The target is shikimate kinase from Candidatus Daviesbacteria.

Target sequence: MNTKNELIFLVGPGSAGKSTTGRILANKLGYEFVDIDFVFCERIGFISDFITEQGYKAYSEVNSMLFEQLLEEYPTKTVFPLSSGFLVHKDSPELIRKHKILLKGKGVSILLLPSPLLKESMDIIIPRQMAREYLDLVKKREKAKLRSRHPKYKRYGDIKIFSTEPPEQIADLMLGELNKLGIPKKRVK

Starting minibinder: MSEPEQRELRVEAYREMFEILAEGGTLEELEAVFEKYLPQLNPKHAKRLRYFYPLVAAAIKKRERSR

Predicted complex (target, then binder):
């Protein structure tokens, strides 16, 4: 990890609360909040449409290019919730390796999951996904995806947060761990 | 041009630009695709193409610098 630029990356599955908690954390730090999925949708197009039109491999590559551009636009003091597949998709192992190196070199990653136990995480995340995403989500498919990805997520994060508390309390936990790393840094003038 | 036709045109522009990157194409080839499609797009789709073009351009530049 690198604390120099005070860049914070939130890692975890969809509906783990990365955006909600990340926004609160950014507020508490006085940092920028940049949701990469939101920026993709604003600048390029809806992610589901892009995947249908161009394929997942193209999506993963464009998502990576956008992330690198955003690191140039927001070089310091920013909270970035990452796309759910960012470190765990199967389509491009070389891209996953590049992303691991990039996160390690640029900032501090925080894993957010409800629990280290798959069953407990699934009992929280699947209902949230079904409630938020009314369109083409199939419960069985989302369960299988989370079952596949959960062990992979657990290996990530300079900081690991396993919690079902409200977002404000999770953000306070994250802030406590960042304080141990000297974030936010005191400006010397 | 109808909204579905406009969207299809932008999608094709994205495909052509990404293919240039994947096949080792040049910034000049990328610019030619951009100039071909941009005038045909309404403001909504043109705005998105203006964001997409620099992403691909930066990727081509980065590849060229790795020589």
């Amino acid at each position: 990890m690198n604390t120099k630029n005070e860049l914070i990356f939130l890692v975890g599955p969809g509906s783990a609360g990365k955006s909600t908690t990340g926004r609160i954390l950014a507020n508490k730090l006085g940092y920028e909040f940049v949701d990469i999925d939101f920026v993709f949708c604003e600048r390029i197009g809806f992610i589901s449409d892009f995947i249908t039109e161009q394929g997942y491999k193209a999506y993963s590559e464009v998502n990576s290019m956008l992330f690198e551009q955003l690191l140039e636009e927001y070089p310091t003091k920013t909270v970035f919730p990452l796309s759910s597949g960012f470190l765990v998709h199967k389509d491009s192992p070389e891209l996953i390796r590049k992303h691991k190196i990039l996160l390690k070199g640029k900032g501090v990653s925080i894993l957010l999951l409800p629990s280290p136990l798959l069953k407990e995480s699934m009992d929280i995340i699947i209902p949230r996904q079904m409630a938020r995403e009314y369109l083409d989500l199939v419960k069985k498919r989302e369960k299988a995806k989370l079952r596949s990805r959960h062990p992979k997520y657990k290996r990530y994060g300079d900081i690991k947060i396993f919690s079902t508390e409200p977002p404000e309390q999770i953000a306070d936990l994250m802030l406590g761990e960042l304080n141990k790393l000297g974030i936010p840094k005191k400006r010397v003038k | 041009m109808s909204e579905p036709e406009q969207r299809e045109l932008r999608v094709e522009a994205y495909r052509e630009m990404f293919e240039i990157l994947a096949e080792g194409g040049t910034l000049e080839e990328l610019e030619a695709v951009f100039e071909k499609y941009l005038p045909q797009l309404n403001p909504k789709h043109a705005k998105r193409l203006r964001y997409f073009y620099p992403l691909v351009a930066a990727a081509i530049k980065k590849r060229e610098r790795s020589r």

All structures here were computed rather than measured, as was each verdict on whether a change strengthened, weakened or maintained binding.

The first design, Y51->F + L55->D, scored far below the starting binder. In the binder's third helix, Y51 had rested against target R43 and L55 against target Q69, but the variant could not be placed reliably on the target. Putting a charged aspartate where leucine had packed may have been costly, although the two replacements were not separated.

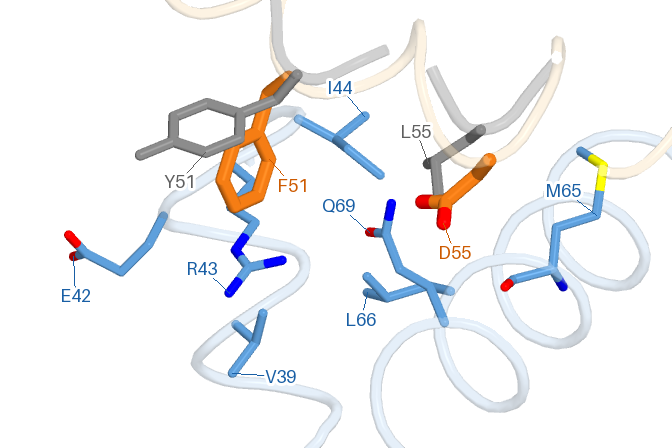
Y51->F + L55->D overlaid on the earlier pose near target R43, I44, M65, L66 and Q69, with old side chains gray, new ones orange and target residues blue. Each close-up shows one of several predicted models, with close polar atoms joined by dashes; the text follows the consensus of the predictions, so the two can differ.

V11->A, in the first helix, was predicted to improve binding greatly and became the best design so far. Like valine, alanine touched target E53 and made a backbone hydrogen bond to target Q54. The unchanged contacts did not explain the gain, though alanine's smaller size and preference for helices may have helped.

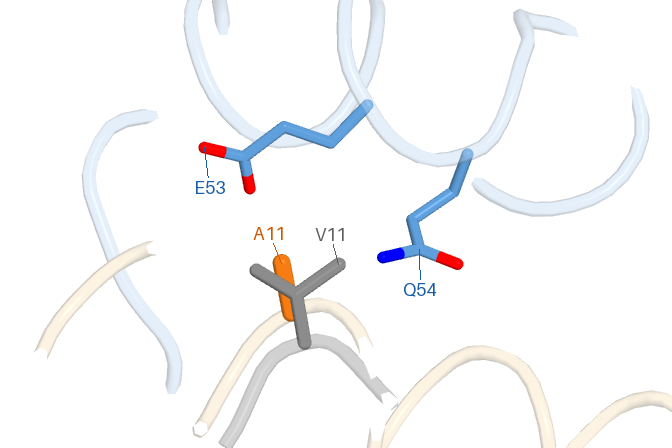
V11->A beside target E53 and Q54.

R10->K + L55->F was far inferior to the V11->A design by the score. Binder R10 had hydrogen-bonded to the backbone of target I44, and binder L55 now lay against target M65. No dependable complex emerged with the replacements. Lysine's shorter reach or phenylalanine's bulk could have been responsible.

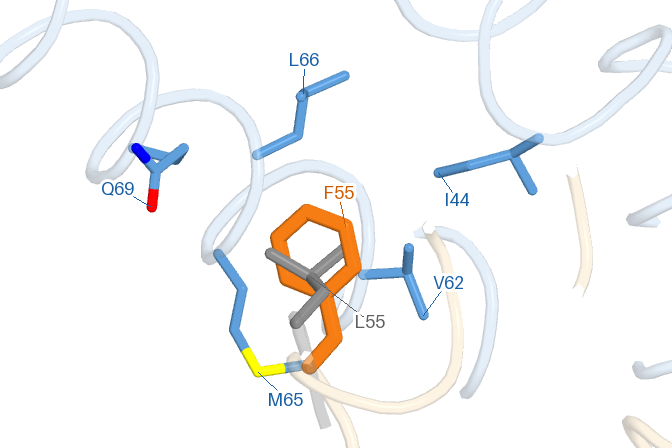
L55->F among target I44, V62, M65, L66 and Q69.

With Y51->R + A59->W, the binder was predicted to bind much worse, and its position became uncertain. Binder Y51 had hydrogen-bonded to target R43 and lain against R43, I44 and L66, while binder A59 met target M65. Arginine may have been repelled by R43, and tryptophan may have overfilled the space at M65.

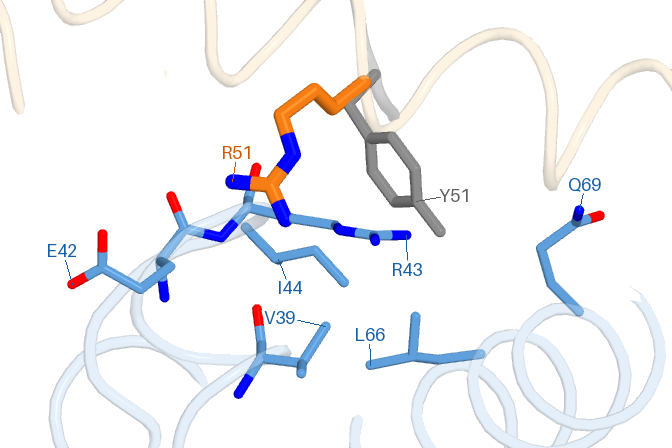
Y51->R overlaid on the earlier pose near target R43, I44 and L66.

R10->Q alone was predicted to be severely damaging. Arginine's hydrogen bond to the target I44 backbone was lost, and glutamine only grazed that residue. This suggested that a long, charged hydrogen-bond donor suited the position better than a shorter, neutral one.

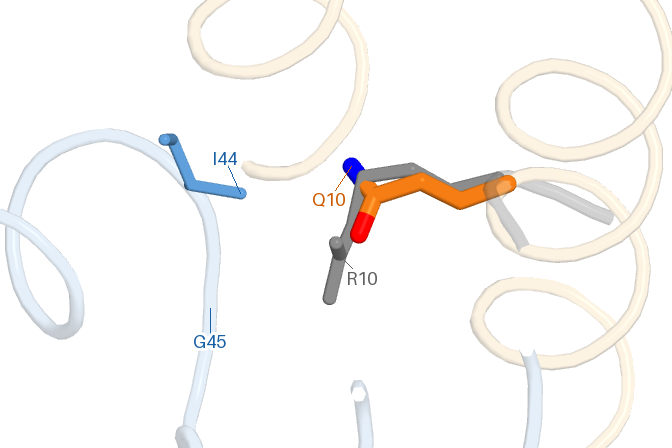
R10->Q next to target I44 and G45.

Y14->I + F18->L scored about level with the best design so far, which was retained. In the first helix, Y14 had hydrogen-bonded to the target I44 backbone and covered I44 and F50, whereas isoleucine met target F50 and Q54. Binder F18 had spanned target A58, E61 and V62, and leucine kept only V62. Nonpolar side chains apparently sufficed here without rings.

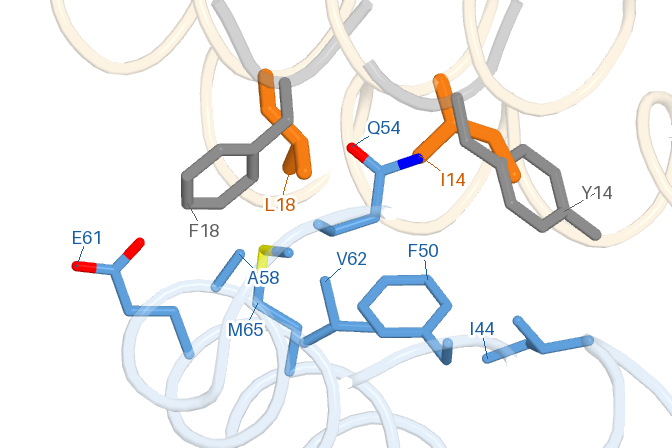
Y14->I + F18->L facing target I44, F50, Q54, A58, E61 and V62.

R15->G + Y51->F was superior by the score and replaced V11->A alone as the best design so far. Binder R15 had hydrogen-bonded to the target E53 backbone and, through its own backbone, to target Q54, which glycine only brushed. Binder F51 lost tyrosine's hydrogen bond to target R43 but still lay against R43, I44 and L66, and added Q69. Neither replacement could be credited alone, but both side-chain hydrogen bonds appeared dispensable. The result also pointed to L55->D as the likelier problem in the first design.

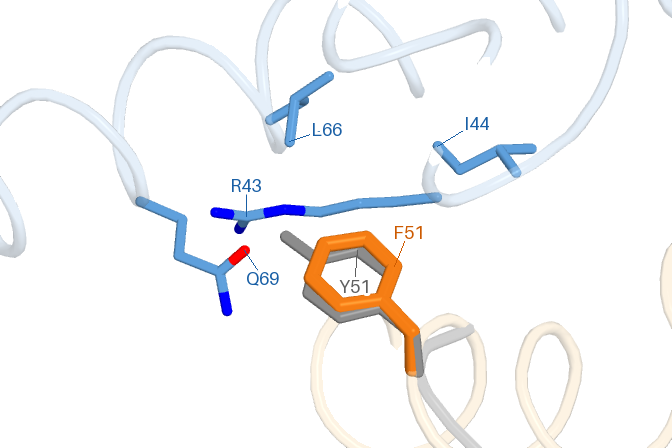
Y51->F against target R43, I44, L66 and Q69.

K62->R was predicted to be tolerated, with no gain, and was not kept. Both residues formed a salt bridge from the third helix to target E68, so the positive charge probably mattered more than the group carrying it.

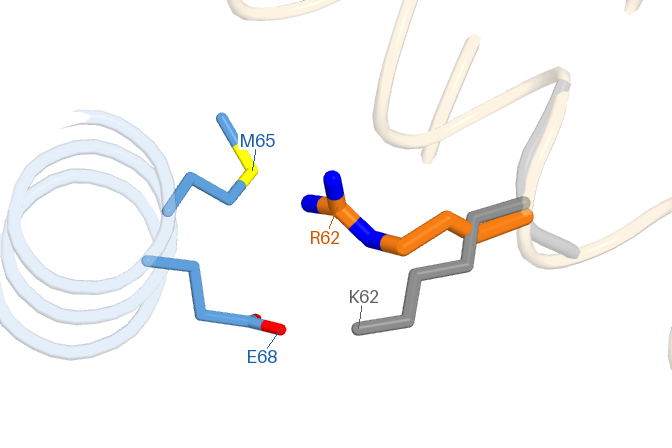
K62->R near target M65 and E68.

F52->Q + L55->I was predicted to impair binding sharply. Binder F52 had covered target I44, F50 and V62, and binder L55 had met target M65 and Q69. The variant had no well-defined placement. Polar glutamine was plausibly a poor partner for that hydrophobic patch, and isoleucine's branching near the backbone may also have fitted badly.

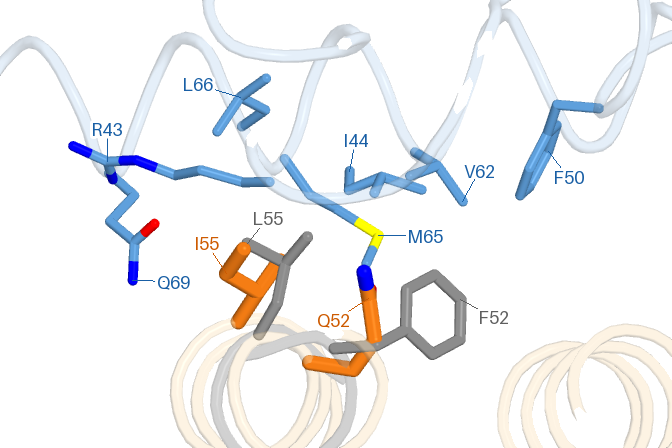
F52->Q + L55->I overlaid on the earlier pose near target I44, F50, V62, M65 and Q69.

Y14->A + R48->E scored far below the best design so far and gave no trustworthy complex. Binder Y14 had engaged target I44 and F50, and binder R48 had hydrogen-bonded to the target C41 backbone while resting on R43 and I44. Alanine offered little packing surface, and glutamate could not donate a hydrogen bond to a backbone carbonyl, so either may have contributed.

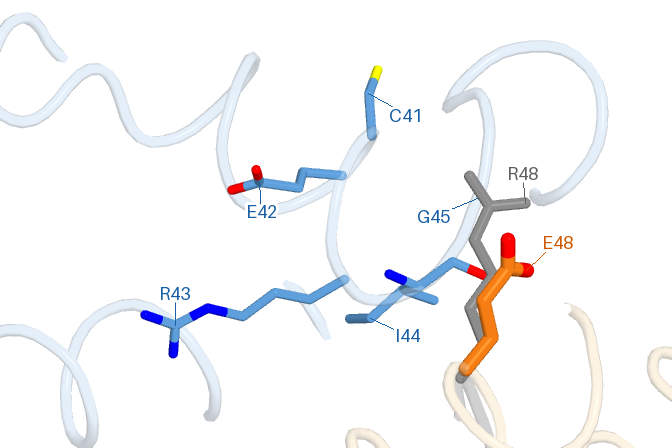
R48->E overlaid on the earlier pose near target C41, E42, R43 and I44.

The combination R7->K + L55->P + K62->R was predicted to be highly damaging. Binder R7 had formed salt bridges with target D49 and E53, L55 had touched target M65 and Q69, and K62 had paired with target E68. The new binding mode was unresolved. Since K62->R had been neutral alone, suspicion fell on proline distorting the third helix, though R7->K could not be excluded.

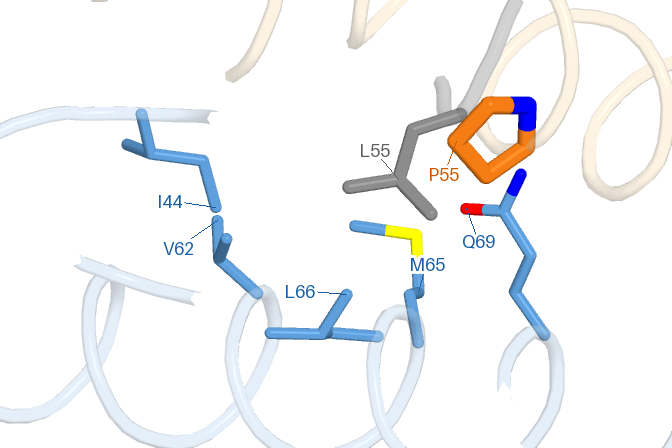
L55->P opposite target V62, M65, L66 and Q69.

For L21->M, much worse binding was predicted. Leucine in the first helix had nestled against target M65, and with methionine the binder could not be positioned with confidence. Leucine's compact, branched shape may have mattered, but this contact hardly explained so large a loss.

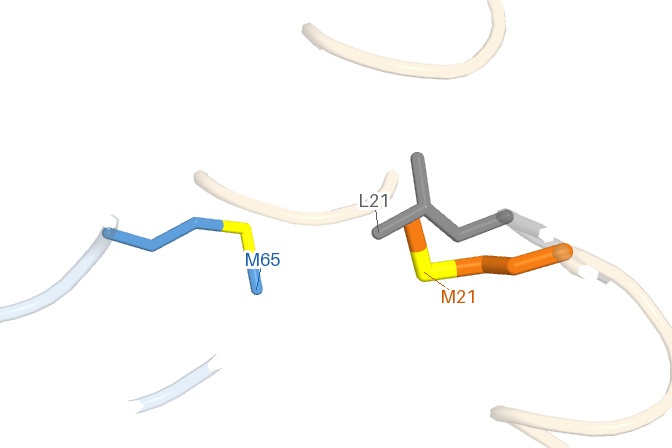
L21->M beside target M65.

A11->P + F51->L was far inferior by the score, leaving the complex ill-defined. Binder A11 had touched target E53 and made a backbone hydrogen bond to Q54, and binder F51 had spread over target R43, I44, L66 and Q69. Proline may have disturbed the first helix, or leucine may have covered too little of the ring's site.

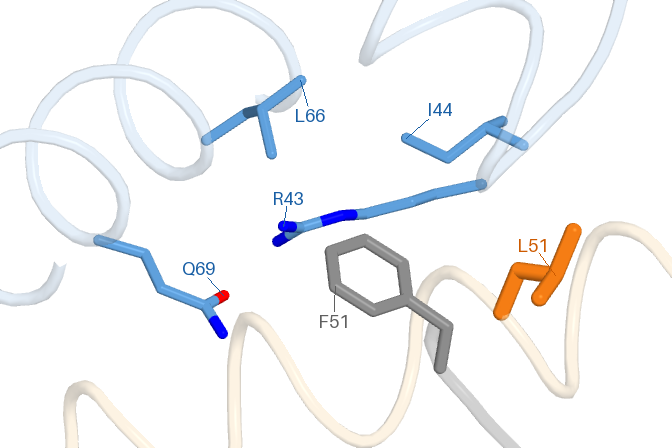
F51->L among target R43, I44, L66 and Q69.

R48->K + P54->S + K61->R was predicted to be advantageous and became the best design so far. Binder K48 kept the hydrogen bond to the target C41 backbone, added one to the E42 backbone and still touched R43, though no longer I44. Binder L55 also lost contact with target Q69. Binder positions 54 and 61 had no consistent target contact before or after. The added bond or the removal of proline from the third helix may have helped, but no replacement was isolated.

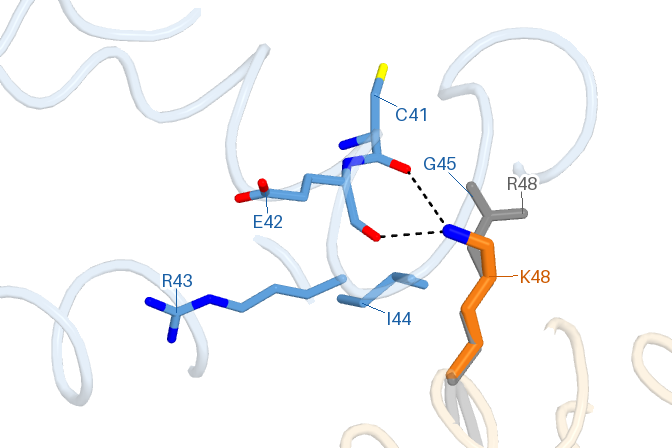
R48->K alongside target C41, E42, R43 and I44.

L55->N + K62->R scored far below that design, with no reliable placement. Binder L55 had been resting on target M65 and L66, and binder K62 pairing with target E68 and E72. Given the earlier tolerance of K62->R, the likelier cause was polar asparagine facing two hydrophobic residues.

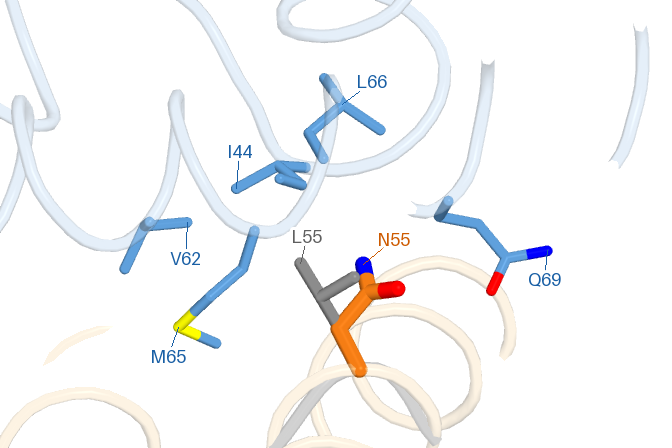
L55->N overlaid on the earlier pose near target V62, M65 and L66.

N42->D + K48->H left predicted binding about the same and was not adopted. Binder position 42, in a loop, had no lasting target contact with either residue. Binder H48 lost lysine's hydrogen bond to the target C41 backbone but kept the one to E42, and touched I44 as well as R43. The extra packing may have offset the lost bond.

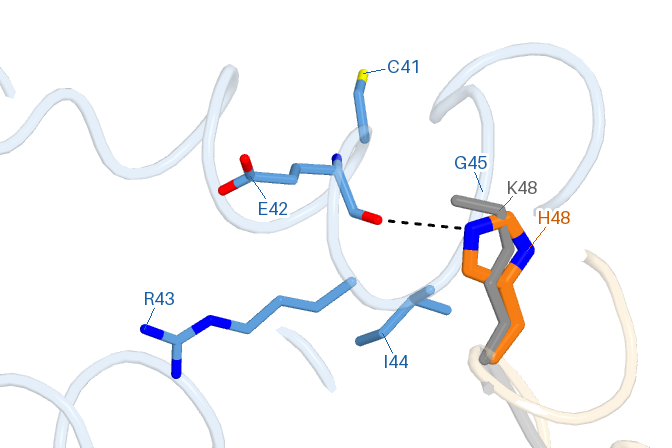
K48->H alongside target C41, E42, R43 and I44.

F18->L alone scored on a par with the best design so far and was set aside. Phenylalanine's contacts with target A58, E61 and V62 gave way to leucine touching target Q54. As before, the ring did not seem essential.

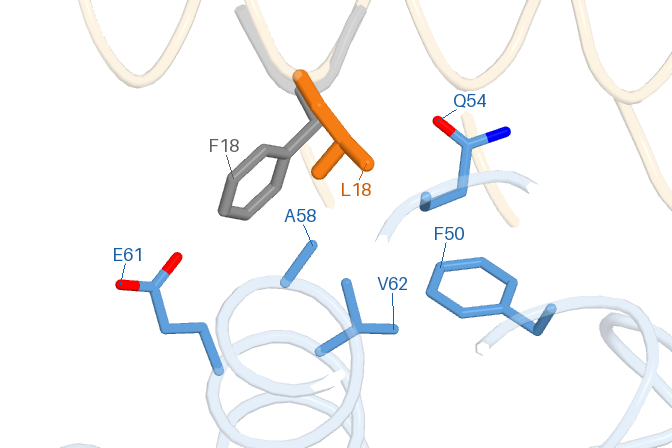
F18->L near target Q54, A58, E61 and V62.

F52->Y + A59->Q was predicted to be neutral and was not carried forward. Binder Y52 covered target I44, F50 and V62 as phenylalanine had, and binder Q59 met target M65 as alanine had. There was apparently room for both a hydroxyl and a longer, flexible side chain.

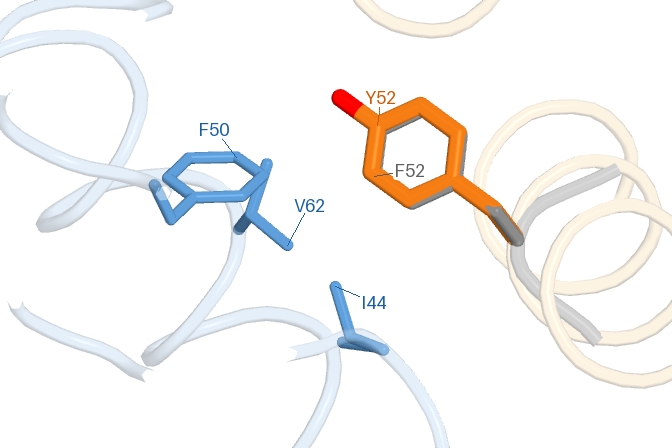
F52->Y against target I44, F50 and V62.

The best design overall carried V11->A + R15->G + R48->K + Y51->F + P54->S + K61->R. It scored far above the starting binder, and its interface was modelled with confidence.

Final minibinder: MSEPEQRELRAEAYGEMFEILAEGGTLEELEAVFEKYLPQLNPKHAKKLRFFYSLVAAAIRKRERSR

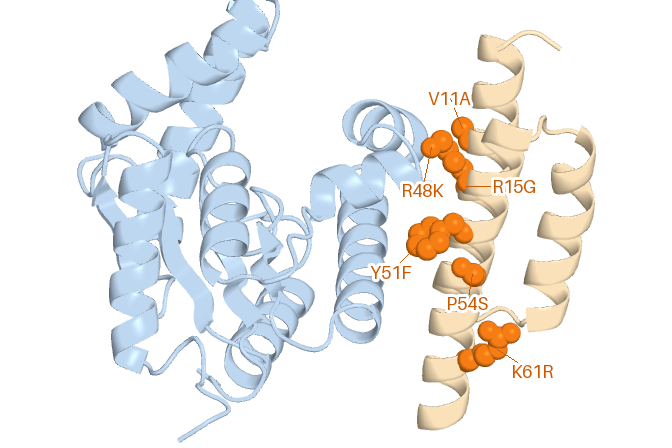
The final complex, with the target pale blue, the binder pale orange and side chains that differ from the start shown as orange spheres.

For this target, the predictions favor nonpolar packing from the binder's first and third helices onto target I44, F50, V62, M65 and L66. That meant aromatic rings at binder positions 51 and 52 and leucine at 21 and 55. Every design that replaced L55 scored far lower, though each carried another replacement too. Binder positions 14 and 18 accepted aliphatic residues as well as rings, and 59 accepted alanine or glutamine. Facing target E53 and Q54, alanine was clearly preferred to valine at binder position 11, and glycine served at 15.

Around that core, the predictions favor a hydrogen-bond donor at binder position 48 for the backbone of target C41 and E42, and a positive charge at 62 for target E68 and E72. Binder R10 is worth keeping, although it was not among the final modelled contacts. The single replacements to avoid are R10->Q and L21->M. Less certainly, because they were tried only in combinations, the predictions also disfavor proline at 11 or 55, alanine at 14, glutamate at 48, arginine or leucine at 51, glutamine at 52, polar residues at 55 and tryptophan at 59.